# Fitting an antibody to an ATP-binding sugar transporter

An isoleucine on a β-strand offers a greasy foothold amid the glycines and polar residues of this site on an ATP-binding sugar transporter. The binder is an antibody Fv, with each chain numbered sequentially. All structures and binding effects here are computed, and none has been measured.

Target: MPLPLKKAVDSLFNRCGTIGNYQGRGVLFLLIEPDEVVGVGFVKAHTDTHFMKIRMSDAPDLAVGDTIETDAVTYRVHKEPVKDIHNLVWSVDVLCN

Starting design: VH: QVQLQESGPGLVKPSETLSLTCTVSGFSISGFSLSWIRQPPGKGLEWIGYIFKSGSTSFHSPLKSRVTISVDTSKNQFSLKLSSVTAADTAVYYCAKGPIGYDIRSSSKSKRDYWGQGTLVTVSS VL: DIQMTQSPSSLSASVGDRVTITCRASENVGYFFAWYQQKQGKAPKLLLYAANYLADGVPSRFSGSGSGTDYTLTISSLQPEDFATYFCQHFFATPYTFGQGTKLEIK

Backbone model:
Amino acid sequence: MPLPLKKAVDSLFNRCGTIGNYQGRGVLFLLIEPDEVVGVGFVKAHTDTHFMKIRMSDAPDLAVGDTIETDAVTYRVHKEPVKDIHNLVWSVDVLCN
Amino acid sequence: QVQLQESGPGLVKPSETLSLTCTVSGFSISGFSLSWIRQPPGKGLEWIGYIFKSGSTSFHSPLKSRVTISVDTSKNQFSLKLSSVTAADTAVYYCAKGPIGYDIRSSSKSKRDYWGQGTLVTVSS
Amino acid sequence: DIQMTQSPSSLSASVGDRVTITCRASENVGYFFAWYQQKQGKAPKLLLYAANYLADGVPSRFSGSGSGTDYTLTISSLQPEDFATYFCQHFFATPYTFGQGTKLEIK
Repeated sequence: MPLPLKKAVDSLFNRCGTIGNYQGRGVLFLLIEPDEVVGVGFVKAHTDTHFMKIRMSDAPDLAVGDTIETDAVTYRVHKEPVKDIHNLVWSVDVLCN
Repeated sequence: QVQLQESGPGLVKPSETLSLTCTVSGFSISGFSLSWIRQPPGKGLEWIGYIFKSGSTSFHSPLKSRVTISVDTSKNQFSLKLSSVTAADTAVYYCAKGPIGYDIRSSSKSKRDYWGQGTLVTVSS
Repeated sequence: DIQMTQSPSSLSASVGDRVTITCRASENVGYFFAWYQQKQGKAPKLLLYAANYLADGVPSRFSGSGSGTDYTLTISSLQPEDFATYFCQHFFATPYTFGQGTKLEIK
């Protein structure tokens, strides 16, 4: 199990993560703009769908229908969360309320 | 500007139910989250519970069996009910918003909290 | 449950003094930490969020430091309006407990 990867993931989320709340626990998450994933000219439908990265240690039981709350917006998990290859980070499609 | 105000009876008999409301003005409470907090006279602050934007609740464990927090969006109010009260429940009760869920890394907003003025509830025969 | 322990419980100081108050969490609470000021007869108000971020309208003589489990609040030059009780709180996981408070009194 690569210890440097976990520390690198934790450092990224601690430096760049957005603060939210998951079931009463504080979590850090990253939002990925649809254009940033595909590059210039690739625009998804104009919906409230976003791509979110969240550490599995922050939300080990993350499931469809769960919410991540902030002071401005509530994000709802839209599709089954996908683990990264190292089982450290969830990748999720979320809807904004 | 956002304002919070607690209201309810100042005197409650032992074994009865303490019932308070928190009225929000300046914003709609749709999607609004909130803490209830109390302070016995001359003592520290005790977190009672929280209602999340989703409507789900979480409570201080010793109070969990006696406490309910709810929302009435038509009246722009949150409610606290605490059953089977004793003298130990005598306190100033506050409703408060913040700083849970605040993202201080965003430069888009100033960060502050909002508290009601507090209301003293005395439990006495 | 995460316990928050403040030190000292009370403290006497003079206007112009530098004052430091500490709070220790029983486990790592990271960014999910705040300091409050409560003047006698009034509701608390937020001073600092995430250890060192000043809440809106708080004077720059207030500062904070710490992460993980050990946090400090510093008032660099005490003013008459700063005599109050100070509380820490965590927001890492429910219950969102407060410290027991530190009463700052005029010497």

Binder residues are labelled heavy-chain or light-chain; unlabelled residues belong to the target. Each mutant is compared with the working design, the best so far.

## Mutant 1

What do heavy-chain S54Y (CDR-H2) and light-chain A93Y (CDR-L3) do?

Result: The pair is predicted to be deleterious and is dropped. The serine's backbone hydrogen-bonded to E69, and the alanine grazed G24 and R25. The mutant cannot be placed reliably, perhaps because a tyrosine crowds one of these spots.

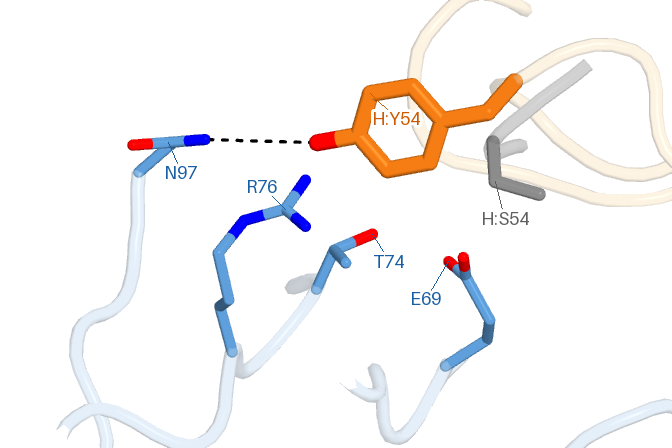
Heavy-chain S54Y near E69 and T74, with the old side chain gray, the new orange and target residues blue. These views use one predicted model apiece and draw its polar contacts as dashes; the description keeps to bonds found in a majority of the models.

## Mutant 2

How do heavy-chain I100D and Y102V, both in CDR-H3, fare?

Result: A much weaker binder is expected, so neither stays. The isoleucine brushed N21 and the tyrosine lay against D71. The new pose is uncertain, but an aspartate may be repelled by E69 and D71.

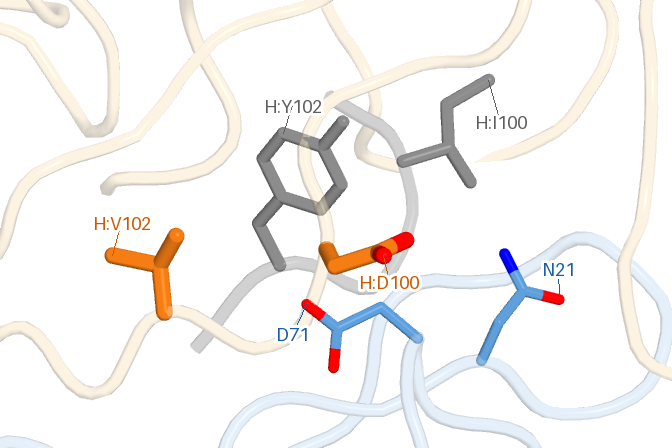
Heavy-chain I100D and Y102V, overlaid on the earlier pose near N21 and D71.

## Mutant 3

What about light-chain F32Y (CDR-L1) with light-chain Y49W (framework)?

Result: These are predicted to be deleterious and are discarded. The phenylalanine rested on I19, G26 and V27, while the tyrosine skimmed I19. No dependable pose emerges; this nonpolar patch may resist a hydroxyl or a larger ring.

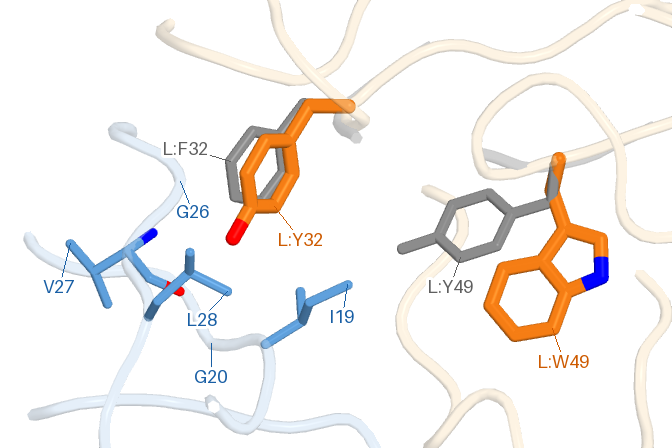
Light-chain F32Y and Y49W, overlaid on the earlier pose near I19, G26 and V27.

## Mutant 4

What follows from heavy-chain Y102Q and light-chain F92E (CDR-L3)?

Result: The predicted effect is neutral, and the working design stands. Glutamate replaces packing on R25 with a salt bridge and keeps the backbone bond to G26. Glutamine only brushes D71, where tyrosine packed, so a gain and a loss may cancel.

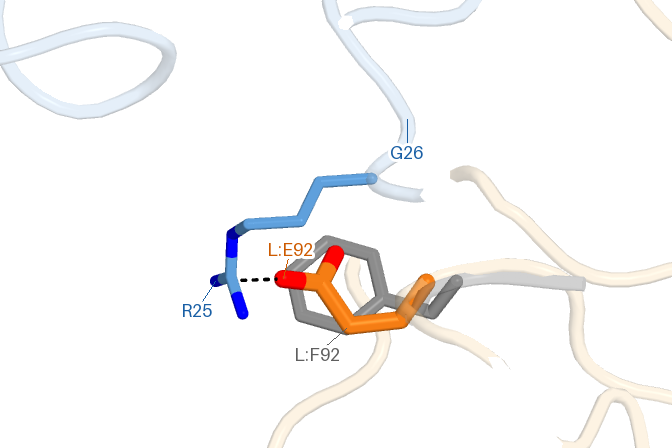
Light-chain F92E beside R25 and G26.

## Mutant 5

How does CDR-L1 take light-chain Y31M and F32Q?

Result: This mutant is expected to be a weaker binder and is set aside. The old rings covered N14 and the I19 patch. Its placement is unresolved, though polar glutamine plausibly suits that patch poorly.

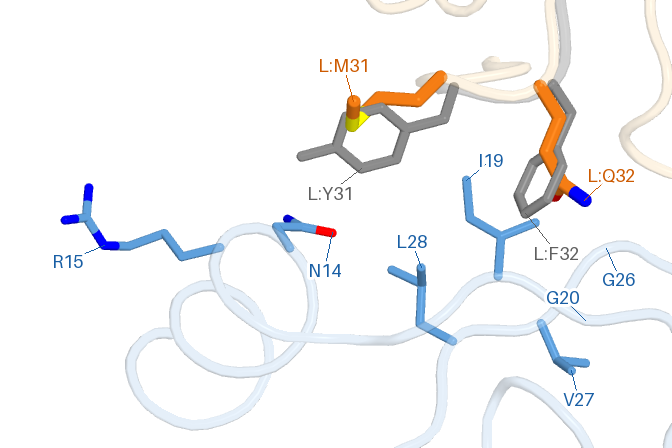
Light-chain Y31M and F32Q, overlaid on the earlier pose near N14, I19 and V27.

## Mutant 6

What if heavy-chain F52T and S54F shift a ring along CDR-H2?

Result: The shift is predicted to be strongly deleterious and is rejected. The original phenylalanine lay across N21, G24 and E69, and the serine bonded to E69. With no trustworthy pose, lost packing and new crowding are both possible causes.

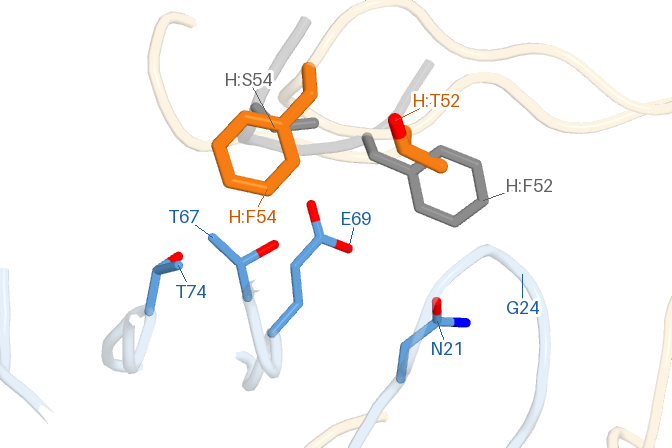
Heavy-chain F52T and S54F near N21, G24 and E69.

## Mutant 7

What comes of heavy-chain R105L (CDR-H3) and light-chain T94V (CDR-L3)?

Result: They are predicted to be neutral and are not kept. Arginine hydrogen-bonded to the N14 and R15 backbone; leucine packs on R15 and bonds backbone to backbone. Valine, shaped like threonine, preserves the packing and backbone bond at G24.

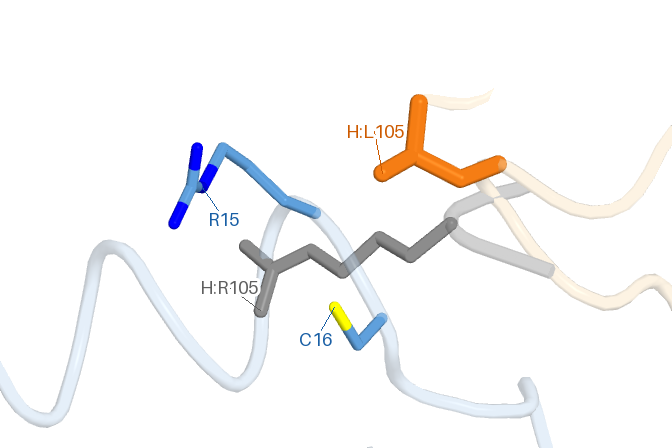
Heavy-chain R105L beside R15 and C16, with the old binder overlaid on the new pose.

## Mutant 8

How do heavy-chain G101I (CDR-H3) and light-chain A93P fare?

Result: Expect a much weaker binder; both are dropped. The glycine sat close to I19, T70 and D71, and the alanine to G24 and R25. The pose is undetermined, but isoleucine may not fit, and proline may distort its loop.

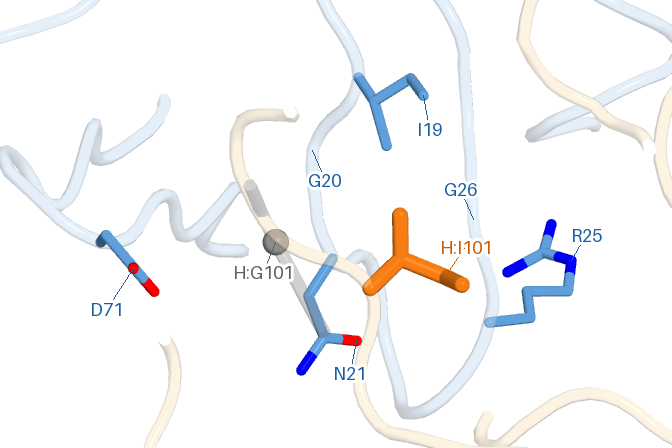
Heavy-chain G101I near I19, N21 and D71.

## Mutant 9

What happens with heavy-chain I100N and light-chain F92R?

Result: The pair is predicted to be strongly beneficial and enters the working design. Where isoleucine only grazed N21, asparagine hydrogen-bonds to the E69 backbone, packs on T70 and bonds to D71 through its own backbone. Arginine gives up phenylalanine's packing on R25 but forms a salt bridge with D58 and adds a hydrogen bond to the G26 backbone. These gains apparently outweigh repulsion from R25 and R55, though the credit cannot be divided.

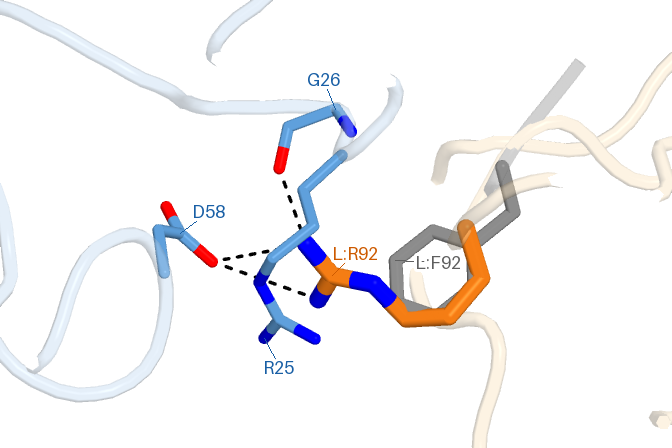
Light-chain F92R with R25, G26 and D58.

## Mutant 10

What do heavy-chain I104L (CDR-H3) and light-chain G30E (CDR-L1) do?

Result: A stronger binder is expected, and both carry forward. Leucine keeps the backbone bond to G17 and, branching farther out than isoleucine, adds packing on N14, G17, I19 and L28. Glycine had no lasting contact, whereas glutamate pairs with R55 despite the nearby acids D10 and D58.

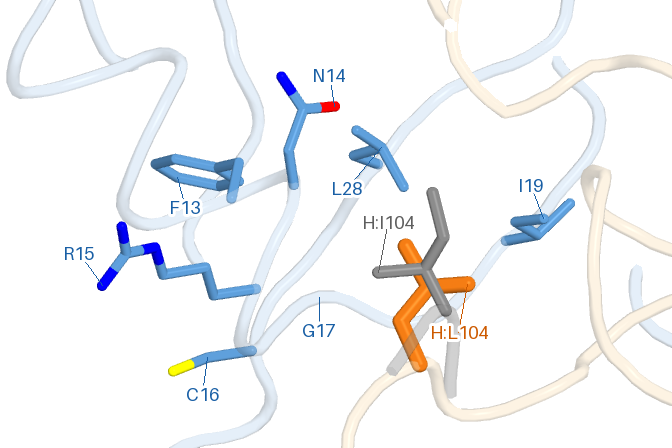
Heavy-chain I104L among N14, G17, I19 and L28.

## Mutant 11

What about heavy-chain S33E (CDR-H1) with light-chain R92P?

Result: This is predicted to be strongly deleterious, so neither is retained. The serine lay near E69, which could repel a glutamate. No pose is convincing, but proline has neither arginine's charge for D58 nor a backbone NH to offer G26.

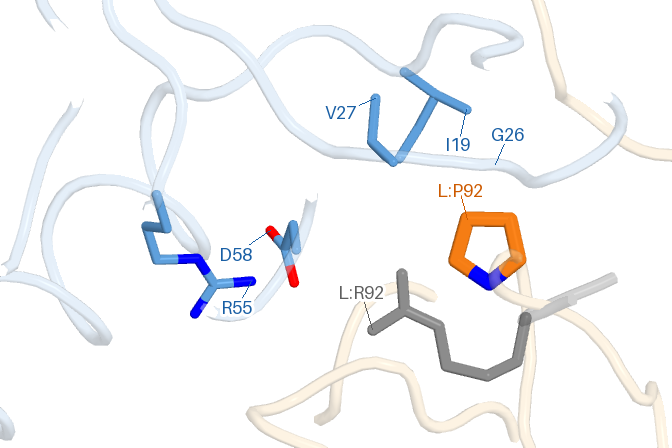
Light-chain R92P near G26, R55 and D58.

## Mutant 12

What follows from heavy-chain D103N (CDR-H3) and light-chain Y31V?

Result: The substitutions are predicted to be beneficial and join the working design. Tyrosine packed on N14 alone; compact valine also reaches I19 and L28. Light-chain E30 gains a hydrogen bond to N14, and light-chain F32 now meets L28. Asparagine, like aspartate, just skims C16, G17 and T18, so contacts do not explain any contribution from it.

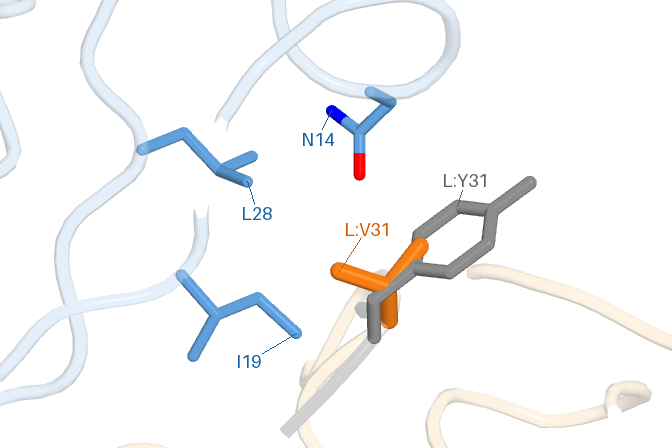
Light-chain Y31V against N14, I19 and L28.

## Mutant 13

How do heavy-chain F52R and G98L (CDR-H3) compare?

Result: Predicted to be neutral, they are left behind. Arginine only brushes N21, Q23 and G24, where the ring packed, and leucine, like glycine, grazes D71. New contacts from heavy-chain Y50 to N21 and heavy-chain F32 to D71 may compensate.

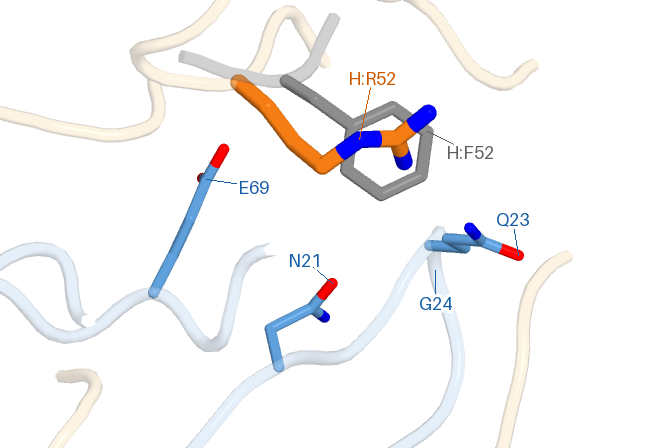
Heavy-chain F52R near N21, Q23, G24 and E69.

## Mutant 14

What happens in CDR-H2 with heavy-chain F52Y and K53R?

Result: Binding is expected to be about the same, and the working design stays. Tyrosine preserves the ring's packing and adds a hydrogen bond to the G24 backbone. Arginine keeps lysine's bonds to T70 and T74, trading E69 contacts for the D71 backbone, while heavy-chain N100 loses a bond to D71.

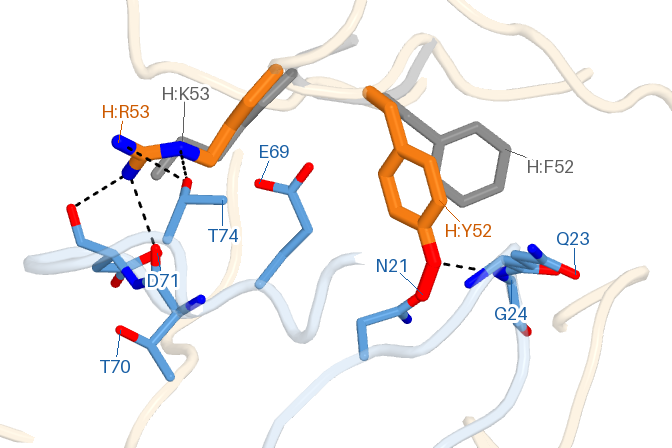
Heavy-chain F52Y and K53R near G24, E69, T70, D71 and T74.

## Mutant 15

What comes of light-chain E30L and T94Q?

Result: The mutant is expected to be a much weaker binder and is discarded. Leucine loses glutamate's salt bridge to R55 and hydrogen bond to N14. Glutamine retains threonine's G24 contacts, making the lost glutamate the likelier cause, although CDR-H2 also loses contacts with Q23, G24 and E69.

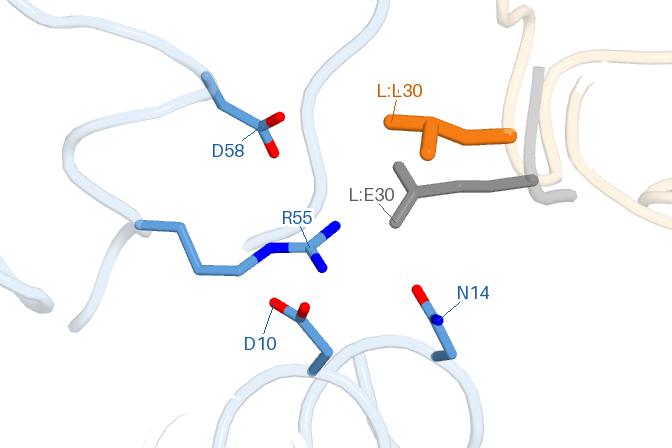
Light-chain E30L near D10, N14, R55 and D58.

## What this target wants

The best design is mutant 12, confidently modelled and expected to be a much stronger binder than the start. It carries heavy-chain I100N, D103N and I104L, and light-chain G30E, Y31V and F92R.

Final design: VH: QVQLQESGPGLVKPSETLSLTCTVSGFSISGFSLSWIRQPPGKGLEWIGYIFKSGSTSFHSPLKSRVTISVDTSKNQFSLKLSSVTAADTAVYYCAKGPNGYNLRSSSKSKRDYWGQGTLVTVSS VL: DIQMTQSPSSLSASVGDRVTITCRASENVEVFFAWYQQKQGKAPKLLLYAANYLADGVPSRFSGSGSGTDYTLTISSLQPEDFATYFCQHFRATPYTFGQGTKLEIK

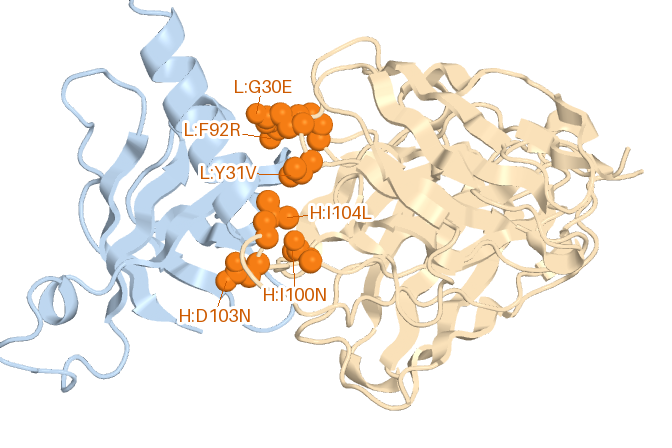
The final complex, with target pale blue, binder pale orange and substituted side chains as orange spheres.

Every substitution was tried with a partner, so individual preferences are inferences. The predictions favor nonpolar cover around I19 and L28, supplied by light-chain V31 and F32 and heavy-chain L104. They also favor complementary charges: light-chain E30 with R55, light-chain R92 with D58, and heavy-chain K97 with D71.

Much of the remaining interface is backbone hydrogen bonding, with heavy-chain G101 and Y102 at I19, heavy-chain L104 at G17, and CDR-L3 at G24 and G26. Along E69 to D71, the predictions favor hydrogen-bond donors such as heavy-chain N100 and K53. Heavy-chain 52, 102 and 105 tolerate some variation.

They argue against acids at heavy-chain 33 and 100, bulk at heavy-chain 54 and 101 or light-chain 93, polar groups at light-chain 32, proline at light-chain 92 or 93, and losing the acid at light-chain 30.